# Exploring side-chain changes in a minibinder for ribosomal protein uL24

The target is large ribosomal subunit protein uL24 from an unclassified Armatimonadota bacterium.

Target sequence: MALNVKKGDMVVVLSGKDKGARGKVIRTSPSEGTVIVDGVNIVTRHQRPRRSTRATPQTQTGRIQKPAPLAVSKVMLICPRCDKPSRVGHTVAENGKRVRLCKRCGELIDAV

Starting binder: SLFERYFYRVMGDPGLSDREAKRRLKRFVKRHGLEYEAEEIFDELQDRVMDEMENGEISEDEFIRQYIVAGDVYEAILKEMQ

Predicted structure:
């Protein structure tokens, strides 16, 4: 419900192994309170062996790397206007829609 | 506010892990019936924690700790309200 981070936003990771990393949000999960950030929180899974032994690319192992969900509390939006980690506020635009604003520089995040 | 005083007392207690701190903070919100005010409360709290860091009153590491704990408690409250 109240995620202040949307798909397409740039964020910085505040803690964990990827602390300080910046990335673009590629998915949000409001019900879980998580986001998936491009290039961040990469996990390695061992893909189960397949019975095909001749079509396997020689440069590929059985390992798959993909970004895993990250708690939204561990990221902070990077404002596209001031390019700094910023808290997100809200206001009502001229069309009556609630839009996000950057609490650091005061510019609208969602407005174009 | 009363919640903010409690927040800083809990976060400043060296005998409490962050996990225990989150549990106590969530319990405080529920016991005082503050769930429907949680968005405003935690927004103001995180603003103040960030201001303290920018003013040099707390370290960056302590800011991160307090900011994340507050966010985790808020998210937990929202999930219970669904």
């Amino acid at each position: 419900m109240a995620l202040n981070v949307k798909k397409g936003d740039m964020v910085v990771v505040l803690s964990g192994k990827d602390k300080g990393a910046r990335g673009k949000v590629i998915r949000t999960s409001p019900s879980e309170g998580t986001v998936i950030v491009d290039g961040v929180n990469i996990v390695t899974r061992h893909q189960r062996p397949r019975r095909s032994t001749r079509a396997t690319p020689q440069t590929q192992t059985g390992r798959i790397q993909k970004p895993a969900p990250l708690a939204v509390s561990k990221v902070m939006l990077i404002c596209p206007r001031c390019d700094k980690p910023s808290r997100v506020g809200h206001t009502v635009a001229e069309n009556g829609k609630r839009v996000r604003l950057c609490k650091r520089c005061g510019e609208l995040i969602d407005a174009v | 506010s009363l919640f903010e005083r409690y927040f800083y007392r809990v976060m400043g207690d060296p005998g409490l892990s962050d996990r225990e701190a989150k549990r106590r903070l969530k319990r405080f919100v529920k016991r005082h019936g503050l769930e429907y005010e949680a968005e405003e409360i935690f927004d103001e709290l995180q603003d103040r924690v960030m201001d303290e860091m920018e003013n040099g009153e707390i370290s960056e590491d302590e800011f991160i700790r307090q900011y994340i704990v507050a966010g985790d408690v808020y998210e937990a409250i929202l999930k219970e309200m669904q």

All structures and binding effects described here are computed predictions, not measurements.

## Trial 1: Ile64Thr

Ile64, on the binder's fourth helix, rests against the target's Leu14. What happens with a smaller, more polar threonine?

Prediction: The change is predicted to improve binding greatly over the start. Thr64 only grazes the target's Leu14 and Ser15, so the contacts do not explain the gain. This variant becomes the reference, the design each new change is made on and compared with.

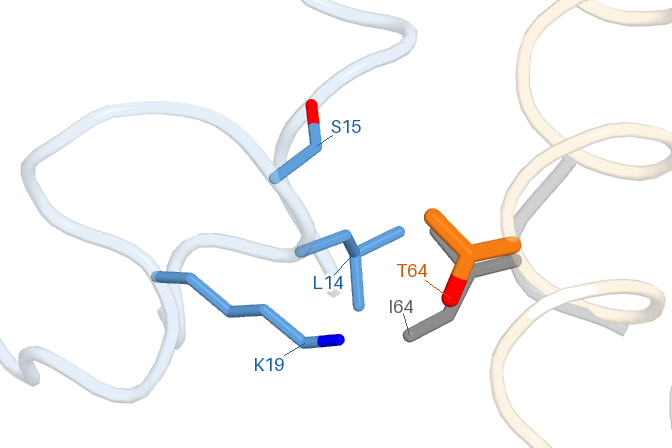
Ile64Thr, with the old side chain in gray, the new one in orange and target residues Leu14, Ser15 and Lys19 in blue. Only one of the repeated predictions is pictured each time, with dashes for its possible hydrogen bonds; only those that persist from model to model count as bonds in the text.

## Trial 2: Lys79Arg

Near the end of helix 4, Lys79 lies against the target's Glu32 and hydrogen-bonds to its backbone. How does arginine, also positive, compare?

Prediction: Arginine is predicted to improve binding, and it joins the reference. It makes just light contact with the target's Ser31, Glu32 and Gly33. Its broader charged group may suit this acidic loop, though no firm contact shows that here.

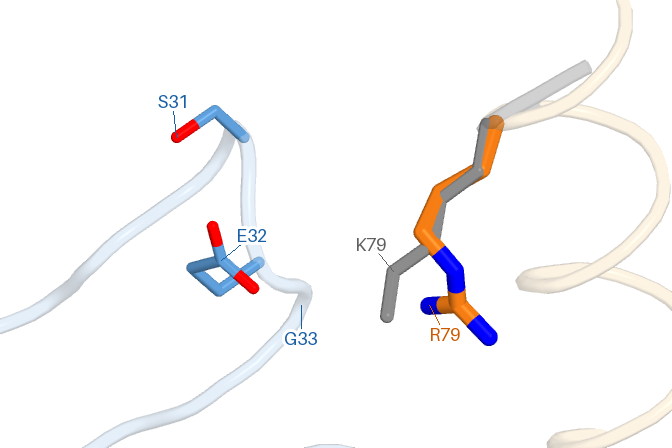
Lys79Arg beside target residues Ser31, Glu32 and Gly33.

## Trial 3: Glu60Gln

Glu60 on helix 4 brushes the target's Lys19. Does it matter if glutamine keeps the shape and removes the charge?

Prediction: Binding is predicted to be strongly impaired, so Glu60 stays. Gln60 has no consistent contact with the target. Opposite charges attract without touching closely, which may be how the glutamate contributes.

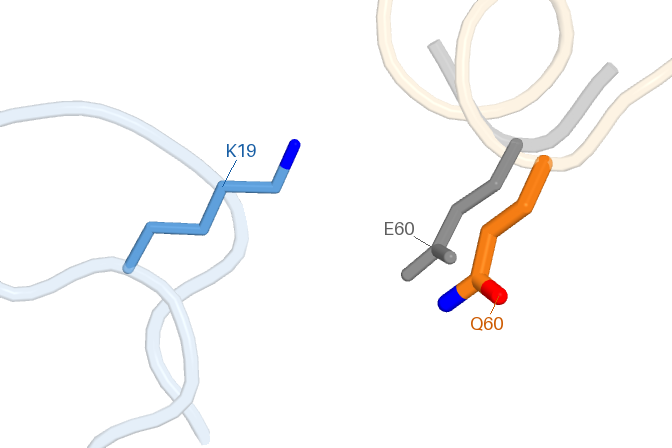
Glu60Gln near the target's Lys19.

## Trial 4: Asp47Val

On the binder's helix 3, Asp47 forms salt bridges with the target's Arg87 and Lys103 and also leans against the latter. What does hydrophobic valine do here?

Prediction: Valine is predicted to impair binding severely, and the reference keeps Asp47. The variant cannot be placed reliably on the target. A likely cause is that these positive target residues lose a negative partner.

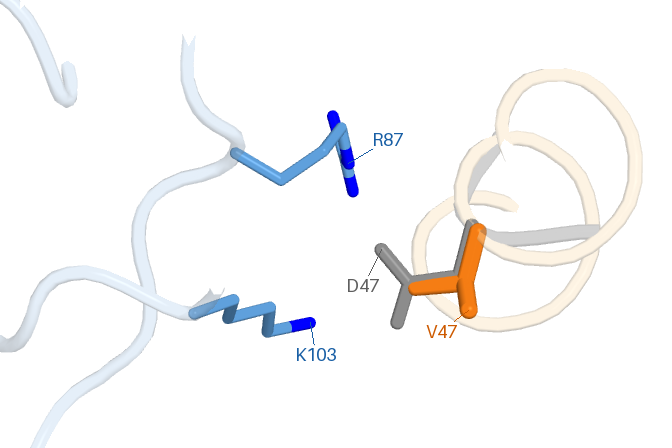
Asp47Val laid onto the earlier design's pose, with target residues Arg87 and Lys103.

## Trial 5: Asp72Ile

Asp72 on helix 4 hydrogen-bonds to the target's Ser73. How does the binder fare with nonpolar isoleucine instead?

Prediction: This change is predicted to impair binding sharply and is set aside. The binder's position on the target becomes uncertain, perhaps because isoleucine's side chain cannot accept a hydrogen bond from the serine.

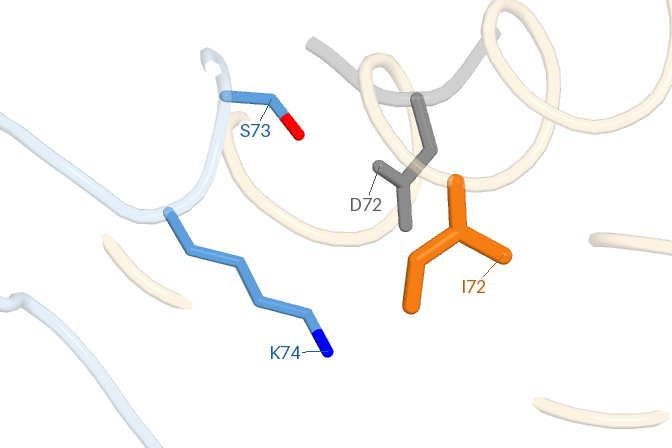
Asp72Ile with the target's Ser73 and Lys74.

## Trial 6: Asp72Val

What if the smaller valine replaces Asp72, the binder's hydrogen-bond partner for target Ser73?

Prediction: Valine is also predicted to impair binding greatly, so Asp72 remains. Val72 scarcely reaches Ser73. Elsewhere, binder Ile68 shifts its packing from target Lys74 to Leu14, and binder Asp47 stops resting against target Lys103. Losing the hydrogen bond may let the binder settle differently.

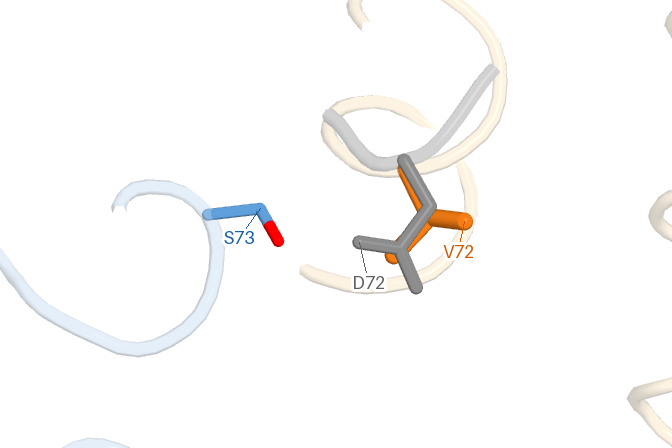
Asp72Val next to the target's Ser73.

## Trial 7: Asp47Ser

The binder's Asp47 pairs with the charges of target Arg87 and Lys103. What is the effect of serine, which is small, polar and neutral?

Prediction: Serine is predicted to impair binding heavily and is not kept. No dependable bound arrangement emerges. Together with the valine result, this suggests that position 47 needs negative charge, beyond mere polarity.

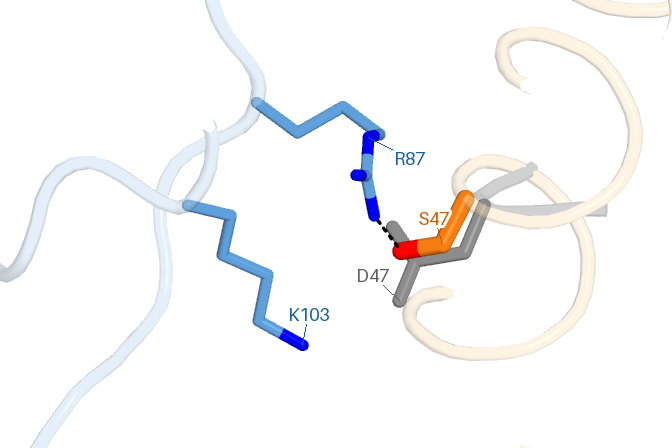
Asp47Ser with target residues Arg87 and Lys103.

## Trial 8: Asp61Glu

Asp61 on helix 4 makes a salt bridge with the target's Lys19. Glutamate carries the same charge one carbon farther out. What does that extra length do?

Prediction: The longer side chain is predicted to impair binding substantially, leaving the reference unchanged. Glu61 loses the bridge and finds no lasting target contact. Aspartate's shorter reach probably positions the charge better.

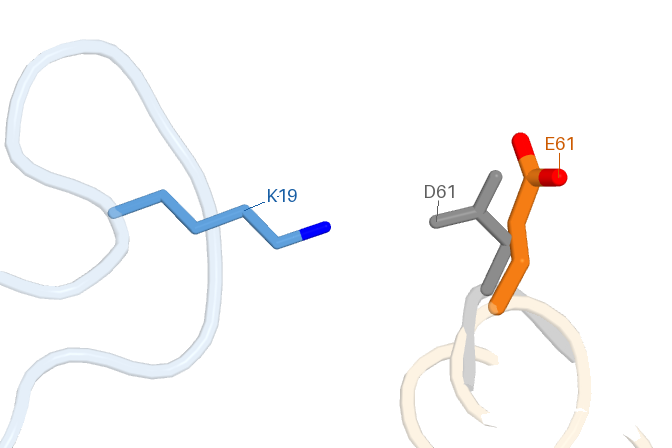
Asp61Glu beside the target's Lys19.

## Trial 9: Gly71Asn

Gly71 on helix 4 has no side chain and only skims the target's Ser73. What follows when asparagine takes its place?

Prediction: Binding is predicted to be greatly impaired, and Gly71 is retained. Asn71 presses against target Leu3 and Ser73 and hydrogen-bonds to the serine's backbone. Binder Phe63 gains contact with target Met76, as do binder Tyr74 and Glu75 with target Ala2. However, binder Tyr67 loses its hydrogen bond to target Arg87. The added bulk may force a poorer overall fit despite the new contacts.

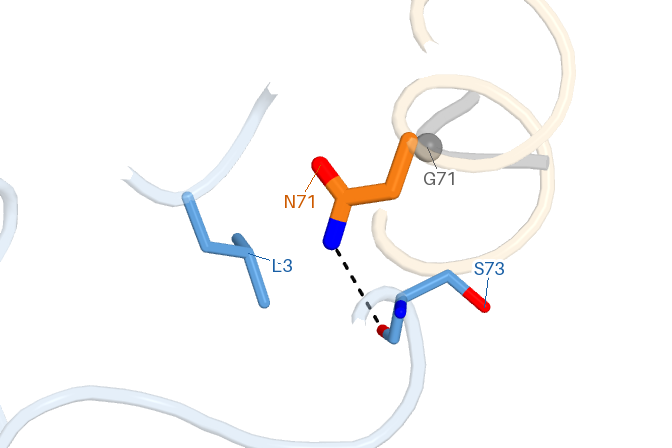
Gly71Asn with target residues Leu3 and Ser73.

## Trial 10: Asp72Asn

The binder's Asp72 hydrogen-bonds to target Ser73. How does asparagine, its uncharged look-alike, perform?

Prediction: It is predicted to impair binding severely, so aspartate stays. The model gives no trustworthy placement for this variant. Since asparagine can also form hydrogen bonds, the negative charge itself probably matters.

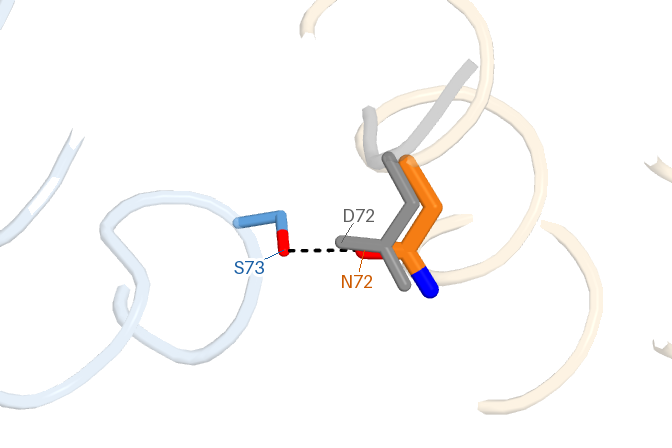
Asp72Asn near the target's Ser73.

## Trial 11: Arg79Ala

The binder's Arg79 sits lightly against target Ser31, Glu32 and Gly33. What comes of trimming it to alanine?

Prediction: Trimming is predicted to impair binding strongly, and Arg79 stays in the reference. How the variant would dock is unclear. A long, positive side chain near Glu32 may contribute more than its faint contacts suggest.

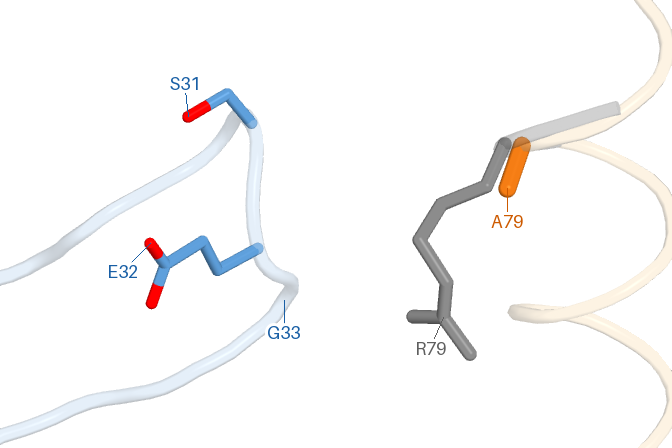
Arg79Ala with the target's Ser31, Glu32 and Gly33.

## Trial 12: Tyr67Phe

Tyr67 on helix 4 nestles against the target's Leu14, Met76 and Arg87, and in the reference it hydrogen-bonds to that arginine. What happens with phenylalanine, which lacks only the hydroxyl?

Prediction: Removing the hydroxyl is predicted to impair binding greatly, so Tyr67 is kept. Phe67 contacts the same target residues without the hydrogen bond, which points to that bond as the important difference.

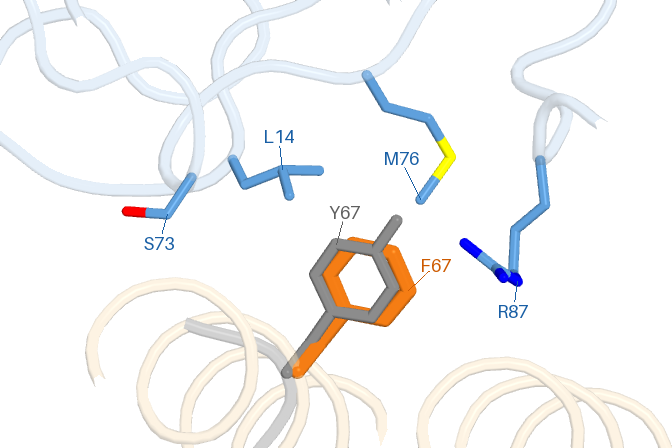
Tyr67Phe among target residues Leu14, Ser73, Met76 and Arg87.

## Trial 13: Glu75Leu

Glu75 on helix 4 lies against the target's Val72. How does uncharged leucine do in its place?

Prediction: Leucine is predicted to improve binding and is carried into the reference. Leu75 still contacts Val72. A hydrocarbon side chain is probably a better neighbor for valine than a carboxylate, which prefers to stay in water.

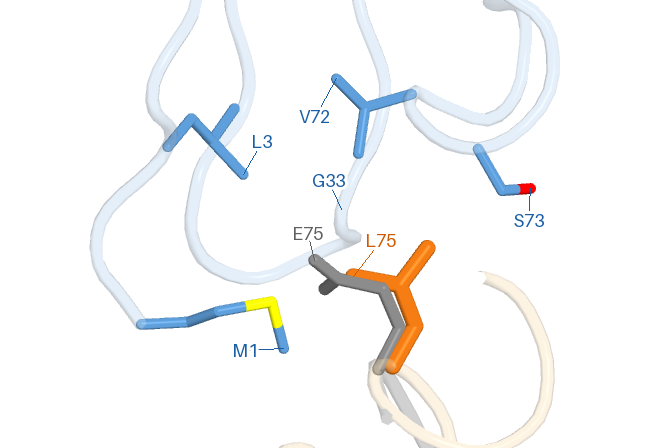
Glu75Leu with target residues Met1, Leu3, Gly33, Val72 and Ser73.

## Trial 14: Met50Glu

Met50 on helix 3 fits against the target's Met76 and Arg87. What does a negatively charged glutamate bring?

Prediction: The change is predicted to impair binding sharply and is dropped. Glu50 still touches Arg87 and forms a salt bridge with target Arg104, but the Met76 contact disappears, as does binder Tyr67's hydrogen bond to Arg87. The new bridge apparently cannot repay those losses.

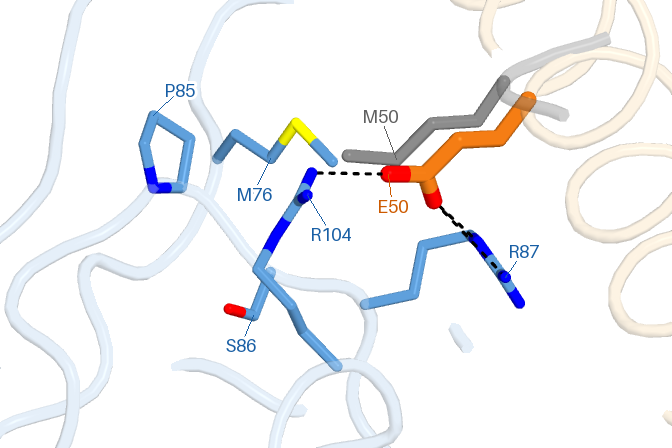
Met50Glu with the target's Met76, Pro85, Ser86, Arg87 and Arg104.

## Trial 15: Tyr67Ile

The binder's Tyr67 contacts target Leu14, Met76 and Arg87, with a hydrogen bond to the arginine. What if branched isoleucine replaces it?

Prediction: Binding is predicted to be severely impaired, and the reference stands. The bound geometry is too uncertain to read contacts from. Isoleucine lacks both ring and hydroxyl, so it probably disturbs the packing as well as the hydrogen bond.

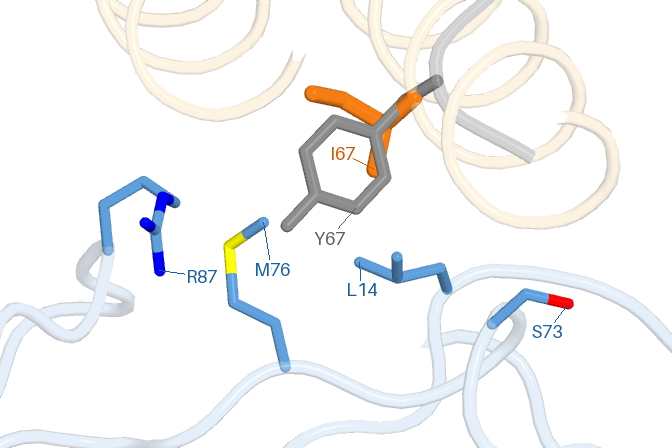
Tyr67Ile among target residues Leu14, Ser73, Met76 and Arg87.

## Trial 16: Ile68Asn

In the reference, Ile68 on helix 4 leans on the target's Lys74. How does asparagine, similar in size but polar, compare?

Prediction: Asparagine is predicted to impair binding heavily, so Ile68 remains. No convincing complex is modelled. Lysine has a long hydrocarbon stem beneath its charge, and isoleucine may cover that stem better than an amide can.

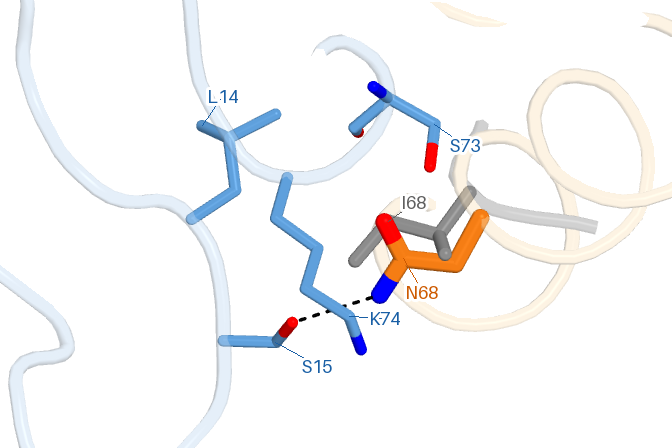
Ile68Asn with the target's Leu14, Ser15, Ser73 and Lys74.

## Trial 17: Thr64Ile

The binder's Thr64 now rests against target Leu14. What does restoring the original isoleucine do?

Prediction: Binding is predicted to be essentially unchanged, and the reference keeps Thr64. Ile64 also contacts Leu14. Threonine's large advantage in the first trial does not recur with Arg79 and Leu75 present. Its effect may depend on the surrounding sequence, but the contacts do not show why.

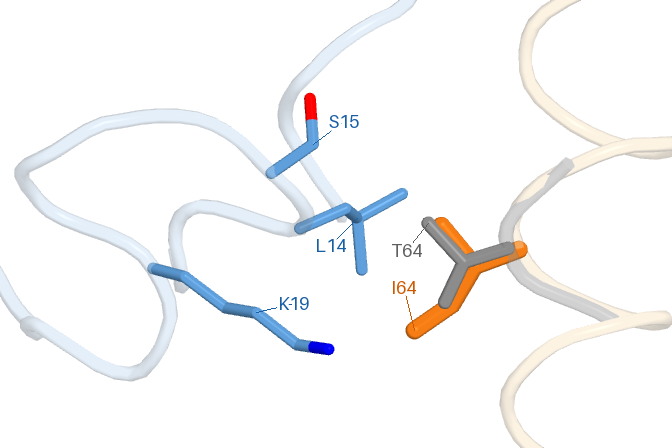
Thr64Ile beside target residues Leu14, Ser15 and Lys19.

## The resulting design: Ile64Thr, Glu75Leu and Lys79Arg

The best design carries these three changes. Together they are predicted to improve binding greatly over the start, with a confidently modelled interface.

Final binder: SLFERYFYRVMGDPGLSDREAKRRLKRFVKRHGLEYEAEEIFDELQDRVMDEMENGEISEDEFTRQYIVAGDVYLAILREMQ

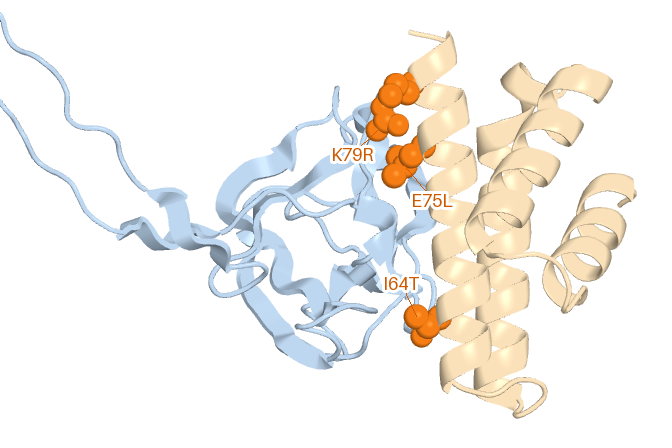
The whole final complex, with the target in pale blue, the binder in pale orange and side chains that differ from the start as orange spheres.

## What this target wants from a binder

On helix 3, the predictions favor acidic residues facing the target's basic loops. Binder Asp43 and Asp47 pair with target Arg87 and Lys103, and binder Glu54 with target Arg104, though of these acids only Asp47 is tested. Amid these charges, binder position 50 favors nonpolar methionine against target Met76.

On helix 4, they favor Tyr67, with its ring for packing and its hydroxyl for target Arg87, plus hydrophobic Ile68 and Leu75 against target Lys74 and Val72 respectively. The binder's preferred charges are Glu60 and Asp61 near target Lys19, Asp72 at target Ser73, and Arg79, which in the final design hydrogen-bonds to the backbone of target Glu32. In that design, binder position 64 accepts threonine or isoleucine.

The predictions argue against neutralizing binder positions 47, 60 or 72, lengthening Asp61, trimming Arg79 to alanine, making positions 50 or 68 polar, or crowding position 71 with asparagine. A new contact seems to be poor compensation when it costs Tyr67 its hydrogen bond.